Swaps in an antibody Fv against a bacterial ESAT-6-like protein

The target is a bacterial ESAT-6-like protein: MPSSHLPTEDLRRLASELGRAGRVNDEALAGLDRSLAALEVKWSGAAQEAFYRQFQSLRPQMARLGVHLQLVAQQVEALVQRFESVDRS

The starting Fv, numbered sequentially along each chain, is: VH: QVQLVQSGAEVKKPGASVKVSCKVSGYTDDIYITHWVRQAPGKGLEWMGGFVLDFDFPIYAQKFQGRVTMTEDTSTDTAYMELSSLRSEDTAVYYCATSEIYGGQPRGFDPWGRGTLVTVSS VL: QSALTQPPSASGSPGQSVTISCTGTSSDPGGFDYVSWYQQHPGKAPKLMIYEVSKRASGVPDRFSGSKSGNTASLTVSGLQAEDEADYYCSSGGKALFSWVFGTGTKVTVL

This is the structural model for those sequences.
Amino acid sequence: MPSSHLPTEDLRRLASELGRAGRVNDEALAGLDRSLAALEVKWSGAAQEAFYRQFQSLRPQMARLGVHLQLVAQQVEALVQRFESVDRS
Amino acid sequence: QVQLVQSGAEVKKPGASVKVSCKVSGYTDDIYITHWVRQAPGKGLEWMGGFVLDFDFPIYAQKFQGRVTMTEDTSTDTAYMELSSLRSEDTAVYYCATSEIYGGQPRGFDPWGRGTLVTVSS
Amino acid sequence: QSALTQPPSASGSPGQSVTISCTGTSSDPGGFDYVSWYQQHPGKAPKLMIYEVSKRASGVPDRFSGSKSGNTASLTVSGLQAEDEADYYCSSGGKALFSWVFGTGTKVTVL
Repeated sequence: MPSSHLPTEDLRRLASELGRAGRVNDEALAGLDRSLAALEVKWSGAAQEAFYRQFQSLRPQMARLGVHLQLVAQQVEALVQRFESVDRS
Repeated sequence: QVQLVQSGAEVKKPGASVKVSCKVSGYTDDIYITHWVRQAPGKGLEWMGGFVLDFDFPIYAQKFQGRVTMTEDTSTDTAYMELSSLRSEDTAVYYCATSEIYGGQPRGFDPWGRGTLVTVSS
Repeated sequence: QSALTQPPSASGSPGQSVTISCTGTSSDPGGFDYVSWYQQHPGKAPKLMIYEVSKRASGVPDRFSGSKSGNTASLTVSGLQAEDEADYYCSSGGKALFSWVFGTGTKVTVL
């Protein structure tokens, strides 16, 4: 990687896109939570129980992905801010 | 229920470092952040940073970037905050606190440790 | 960067209500959707009272309520009791993801 120049505009855009991807993931998960809560009132039995076990497995994975995307976005933004503060001073 | 036990009070000279510990018990399967917040005598609360346990990921307030290190040892469930190049202005009570991330969104800080007084005297 | 603005003090008589404001500079609704409120008695650690603008923490009586309008969040303490005399701090998400900022603090006095 180039050692003396940081493509700060491109990195800012990347951080923004990562943050957006995390928010989209979180919104989708919230939508799933609402839909499943509504179904729980209307649906019972063995098939429902089997489906809810699958969702219980899926949900933590989606939650962790959303957090991870936002953490990487934060790390990229912090890098850009640190570079710009040294460059300005 | 999560419980936090902090290390005891410390007295340091300017230029030294301090490492405060916070033993955590009662974690669940949720994602947690361990935060460090300080309060100088007679002053308000100041967020210093946090550590996202599941990802071994520290996040530092810009003011402390370069002076602070936050870690957690999962074998002992103990969080650490180390602040270097101490000045008299760093005299404060240092709290650890936790927040749970639910649905990608952190909740408030609950619970809090009792605090660790760090005194920096010349 | 700067702390959230709170009035330095507020007061009321027993049984009355006190409202504390918390004003940020963020125009992003997502940034101010996670306002929390903490109560701190002298010599004690802060205690979470309200999170996510209006949700009460476990064990917090319903005479504590939170709300938001624009970039101003409010904590209302109704039915004031002597034990409500304390410092109160708001907090919100900072500019960076997973960062936080506290308000300047409000000392509540029960007359």

Every structure and outcome here reflects a computed view of the interface, not a laboratory measurement.

Design 1. True or false: heavy-chain G104S, in CDR-H3, is predicted to bind less tightly than the starting Fv.

Result: False; predicted binding is roughly equal. Neither version has a reliable placement on the target, so there are no contacts to compare. The starting Fv remains the working design.

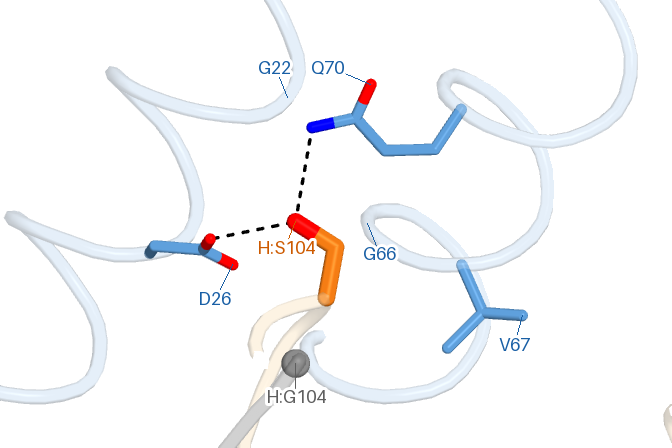
Heavy-chain G104S near target D26, V67 and Q70, with the old side chain gray, the new one orange and target residues blue. These views use one predicted model apiece and draw its polar contacts as dashes; the discussion ignores those that don't recur across predictions.

Design 2. Does heavy-chain D54N, in CDR-H2, retain, exceed or fall short of the working design's predicted binding?

Result: It falls short, and D54 stays. The swap removes a negative charge, but with both placements uncertain, contacts cannot explain the loss.

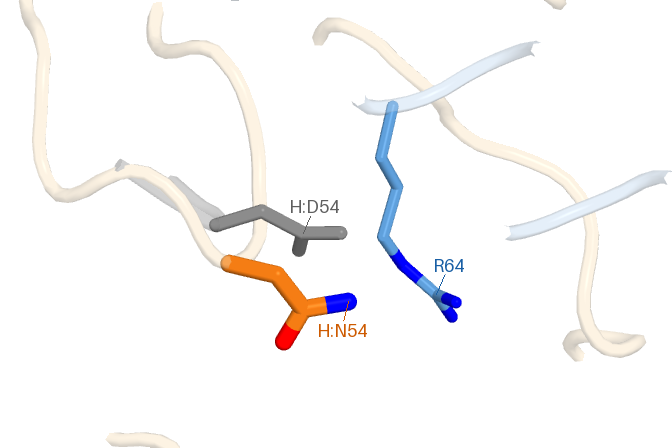
Heavy-chain D54N beside target R64.

Design 3. Is heavy-chain G103Y, in CDR-H3, positive, negative or null for predicted affinity?

Result: Strongly positive, most likely. The Fv now settles into a definite position, with the tyrosine lying against target L29, A30 and D33 and hydrogen bonding to D33. A broad ring with a polar tip plausibly anchors the loop to this helix as glycine cannot. This becomes the working design.

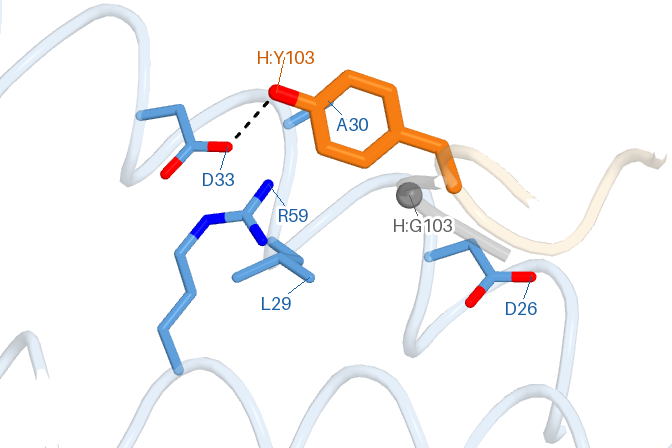
Heavy-chain G103Y with target L29, A30 and D33.

Design 4. True or false: light-chain L97M, in CDR-L3, is expected to weaken binding.

Result: False; expected binding is about the same. Methionine rests against target Q70 and Q74 as leucine does, suggesting that either flexible hydrophobic chain fits. A new hydrogen bond from the heavy-chain G104 backbone to target Q70 brings no clear benefit, and the swap is dropped.

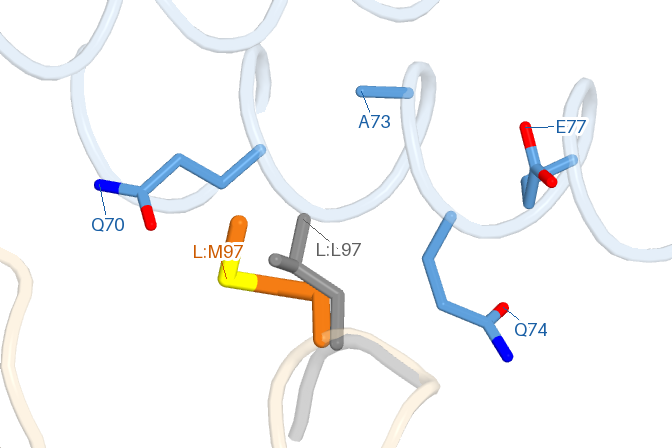
Light-chain L97M near target Q70 and Q74.

Design 5. Does heavy-chain V52Y + F55W + G104N + light-chain F98L retain, exceed or fall short of the working design's modelled binding?

Result: It falls short and is set aside. Beforehand, heavy-chain V52 meets target L71, heavy-chain F55 spans target R64, V67, H68 and L71, and light-chain F98 covers target Q70 and L71. Afterward, the placement is uncertain. Larger heavy-chain residues may crowd this helix, though no single swap can be blamed.

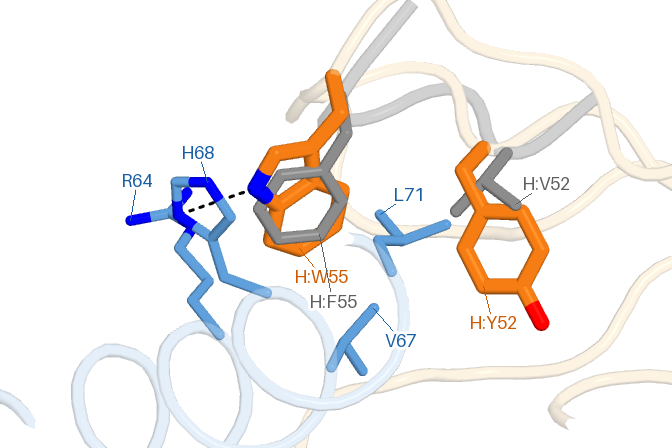
Heavy-chain F55W + V52Y with target R64, V67, H68 and L71.

Design 6. How does heavy-chain F57S + I59L + I101S + G104Y rate for predicted affinity: positive, negative or null?

Result: Strongly negative, most likely, so it is discarded. In the working design, heavy-chain F57 contacts target L71 and Q75, and heavy-chain I101 contacts target V67. The variant has no dependable placement. Two serines may strip away hydrophobic cover, while tyrosine may not fit where glycine skims the target.

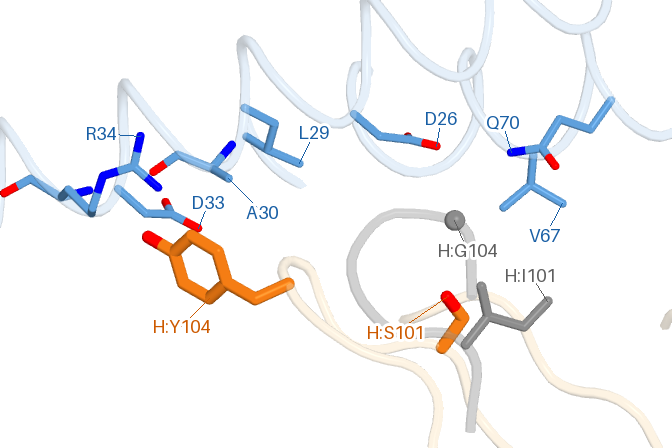
Heavy-chain G104Y + I101S, laid onto the earlier design's pose, near target D26, V67 and Q70.

Design 7. True or false: heavy-chain I31T + F55W + Y103V + light-chain F98N is predicted to bind less tightly than the working design.

Result: True, by a wide margin, and nothing is kept. The Fv no longer docks convincingly. Valine lacks the ring and hydroxyl that heavy-chain Y103 presents to target L29, A30 and D33. Polar replacements may also weaken the packing of heavy-chain I31 on target V67 and light-chain F98 on target L71.

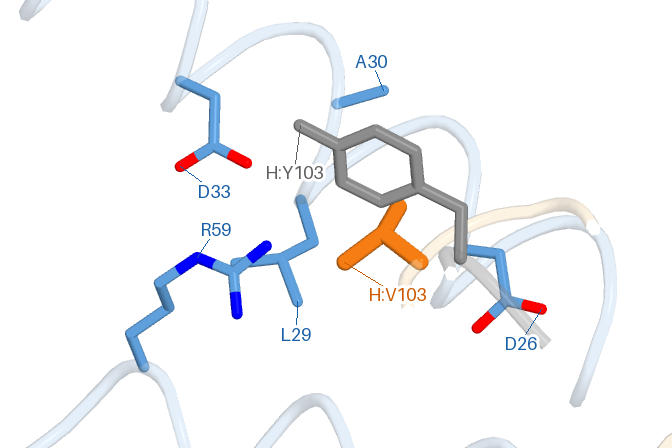
Heavy-chain Y103V with target L29, A30 and D33.

Design 8. Does heavy-chain D54N + I101L + Y103H match, exceed or fall short of the working design's computed binding?

Result: It falls far short and is dropped. The original residues supply, respectively, a salt bridge to target R64, packing on V67 and the grip around D33. The variant's position is unresolved. Histidine may be too short to replace tyrosine, and D54N is already unfavorable alone in design 2.

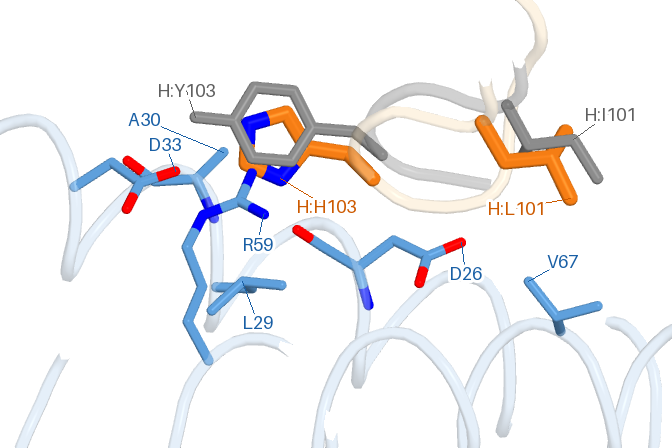
Heavy-chain Y103H + I101L with target L29, D33 and V67.

Design 9. Is light-chain L97A positive, negative or null for expected affinity?

Result: Null, most likely, so leucine stays. Packing on target Q70 and Q74 gives way to a backbone hydrogen bond with Q74, and the heavy-chain G104 backbone bonds to target Q70. The leucine side chain appears dispensable, perhaps because backbone bonds compensate.

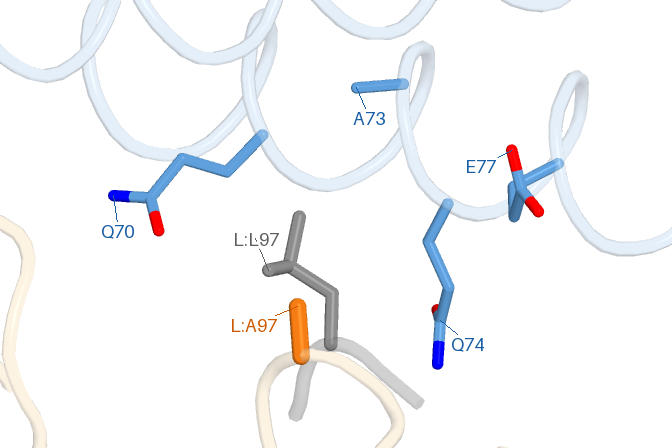
Light-chain L97A near target Q70 and Q74.

Design 10. True or false: heavy-chain F57L, in CDR-H2, loosens predicted binding.

Result: False; predicted binding is tighter, and the swap is kept. Leucine holds onto target L71 but gives up Q75. Heavy-chain D29, I31 and D54 gain packing on target P60, A63 and R64, respectively, while heavy-chain V52 loses target L71 and light-chain F98 loses target Q70. The smaller side chain may let the Fv settle toward the R64 end of the site.

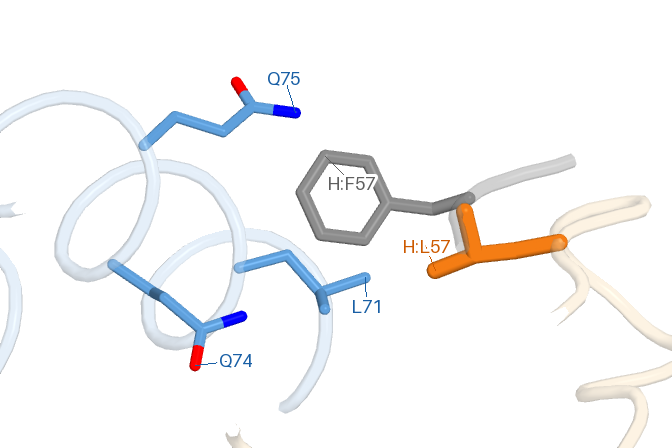
Heavy-chain F57L with target L71, Q74 and Q75.

Design 11. Does heavy-chain D54P + L57F + light-chain F98Y retain, exceed or fall short of the working design's predicted binding?

Result: It exceeds it, and all three swaps carry forward. The restored phenylalanine regains target Q75, and the tyrosine keeps its predecessor's contacts with target V67 and L71. Proline only grazes target R64, giving up the salt bridge, and contacts from heavy-chain D29 and G104 to target P60 and Q70 also go. Proline may compensate by stiffening CDR-H2, but its effect is not isolated.

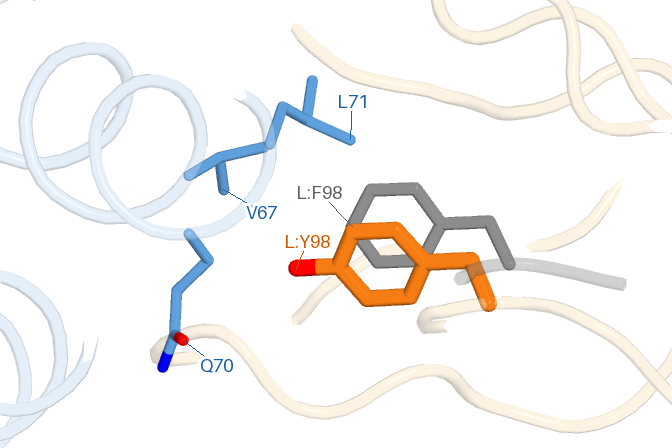
Light-chain F98Y with target V67, Q70 and L71.

Design 12. How does heavy-chain F57M + I101L + G104K rate for modelled affinity: positive, negative or null?

Result: Strongly negative, most likely; the working design stands. Heavy-chain F57 and I101 previously cover target L71, Q75 and V67, whereas the variant cannot be placed reliably. Reshaping those hydrophobic contacts, or putting a long lysine where glycine passes target D26 and V67, could disrupt the fit.

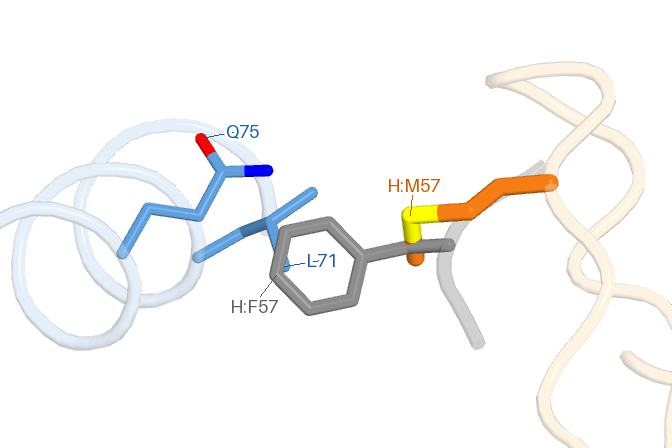
Heavy-chain F57M beside target L71 and Q75.

Design 13. True or false: heavy-chain Y102I + light-chain A96G + L97K is expected to bind less tightly than the working design.

Result: False; it is expected to bind more tightly and becomes the working design. Heavy-chain position 102 makes no lasting contact either way, and light-chain position 96 only brushes the target. Lysine trades leucine's packing on target Q70 and L71 for a light touch on Q74, while the light-chain Y98 backbone gains a hydrogen bond to Q74. A more flexible, polar CDR-L3 may suit these glutamines.

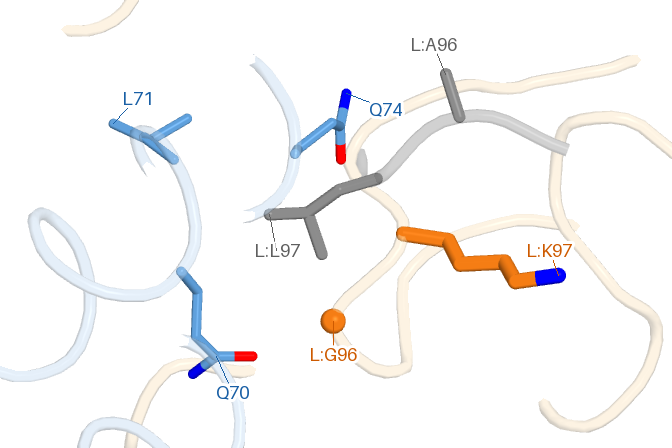
Light-chain L97K + A96G with target Q70, L71 and Q74.

Design 14. Does heavy-chain F55L + Y103R + G104H retain, exceed or fall short of the working design's computed binding?

Result: It falls far short and is discarded. Leucine keeps target V67, H68 and L71 but loses R64. Arginine leaves target L29, A30 and D33 for D26, while histidine hydrogen bonds to D26 and touches G66. These new contacts apparently cannot replace those of the two lost rings.

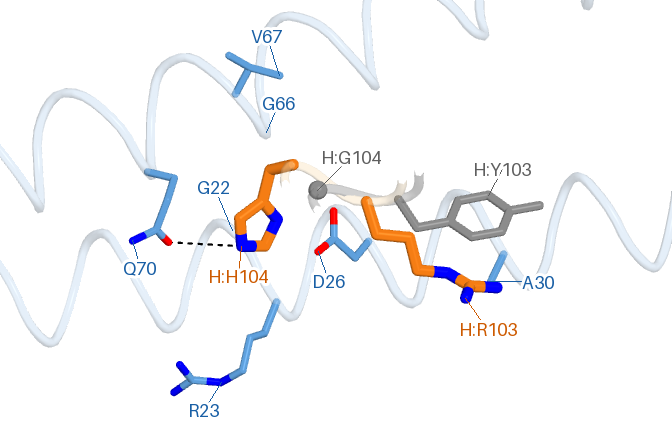
Heavy-chain G104H + Y103R near target D26, A30 and G66.

Design 15. Is heavy-chain T34I + G108P + light-chain P29V + W100P positive, negative or null for predicted affinity?

Result: Positive, most likely, and all four are kept. These positions, in CDR-H1, H3, L1 and L3 respectively, have no persistent target contact before or after. Yet light-chain K97 gains a hydrogen bond to target Q70 and a backbone bond to Q74, and light-chain Y98 exchanges packing on target V67 for Q74. The swaps probably act indirectly, through loop shape.

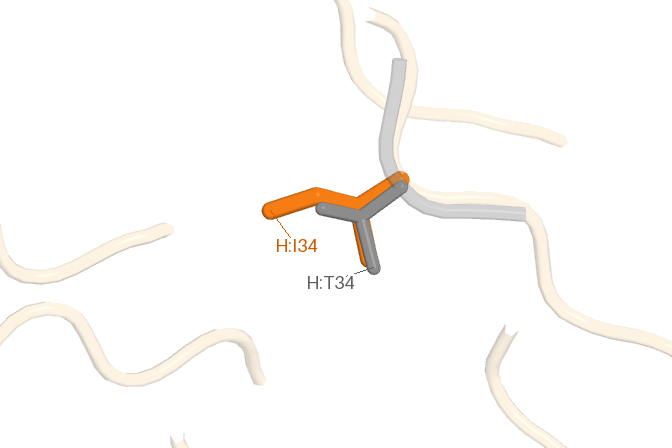
Heavy-chain T34I, with no target residue close enough to draw.

Design 16. True or false: heavy-chain V52I + light-chain G96K + Y98F weakens modelled binding.

Result: True, so the swaps are dropped. Isoleucine still meets target L71, and phenylalanine preserves the tyrosine's contacts. Lysine even adds a hydrogen bond to target Q81, and heavy-chain F57 reaches target H68. The contacts do not explain the decline.

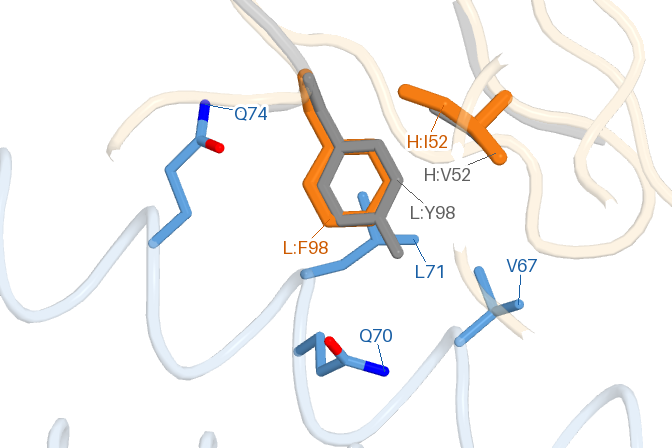
Light-chain Y98F + heavy-chain V52I with target Q70, L71 and Q74.

Design 17. Does light-chain K97H match, exceed or fall short of the working design's expected binding?

Result: It falls short, and lysine stays. Histidine keeps the backbone bond to target Q74 but merely rests on Q70, where lysine forms a hydrogen bond. Light-chain Y98 also loses its packing on target Q74. In this version of the loop, lysine's reach may suit the glutamine better.

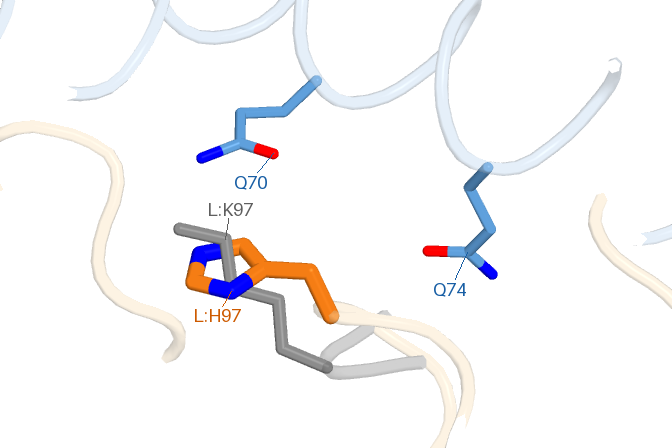
Light-chain K97H beside target Q70 and Q74.

Design 18. How does heavy-chain I59G + Y103F + G104A rate for predicted affinity: positive, negative or null?

Result: Strongly negative, most likely, and it is set aside. The placement becomes uncertain. Phenylalanine has no hydroxyl to offer target D33, which may matter. Heavy-chain I59 and G104 only skim the target, but changing them could distort their loops, so the cause remains open.

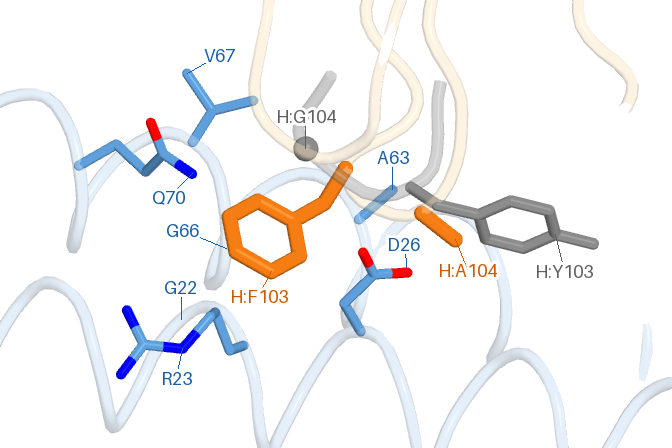
Heavy-chain Y103F + G104A near target D26, V67 and Q70.

The best design overall is design 15, predicted to bind far better than the start. It carries heavy-chain T34I + D54P + Y102I + G103Y + G108P and light-chain P29V + A96G + L97K + F98Y + W100P.

Its sequence is: VH: QVQLVQSGAEVKKPGASVKVSCKVSGYTDDIYIIHWVRQAPGKGLEWMGGFVLPFDFPIYAQKFQGRVTMTEDTSTDTAYMELSSLRSEDTAVYYCATSEIIYGQPRPFDPWGRGTLVTVSS VL: QSALTQPPSASGSPGQSVTISCTGTSSDVGGFDYVSWYQQHPGKAPKLMIYEVSKRASGVPDRFSGSKSGNTASLTVSGLQAEDEADYYCSSGGKGKYSPVFGTGTKVTVL

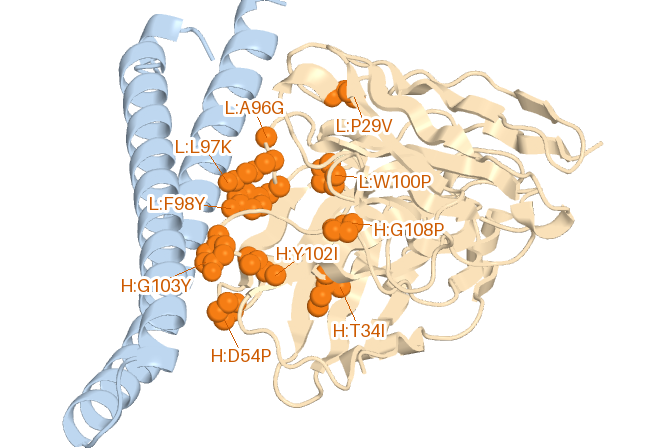
The final complex, with the target pale blue, the binder pale orange and side chains that differ from the start as orange spheres.

The predictions favor tyrosine at heavy-chain 103, covering target L29 and A30 and hydrogen bonding to D33. They also favor hydrophobic cover from target A63 to Q75, supplied by heavy-chain I31, V52, P54, F55, F57 and I101. Leucine can serve at heavy-chain 57, and a salt bridge to target R64 is optional. Target Q70 and Q74 suit hydrogen-bonding partners, here light-chain K97, S99 and the backbone of Y98, whose ring also covers target L71.

The predictions disfavor combinations that replace heavy-chain Y103, F55 or I101, or put bulk at heavy-chain G104, although those losses cannot be assigned to single swaps. Extra contacts alone do not ensure better predicted binding, while swaps away from the interface can improve it.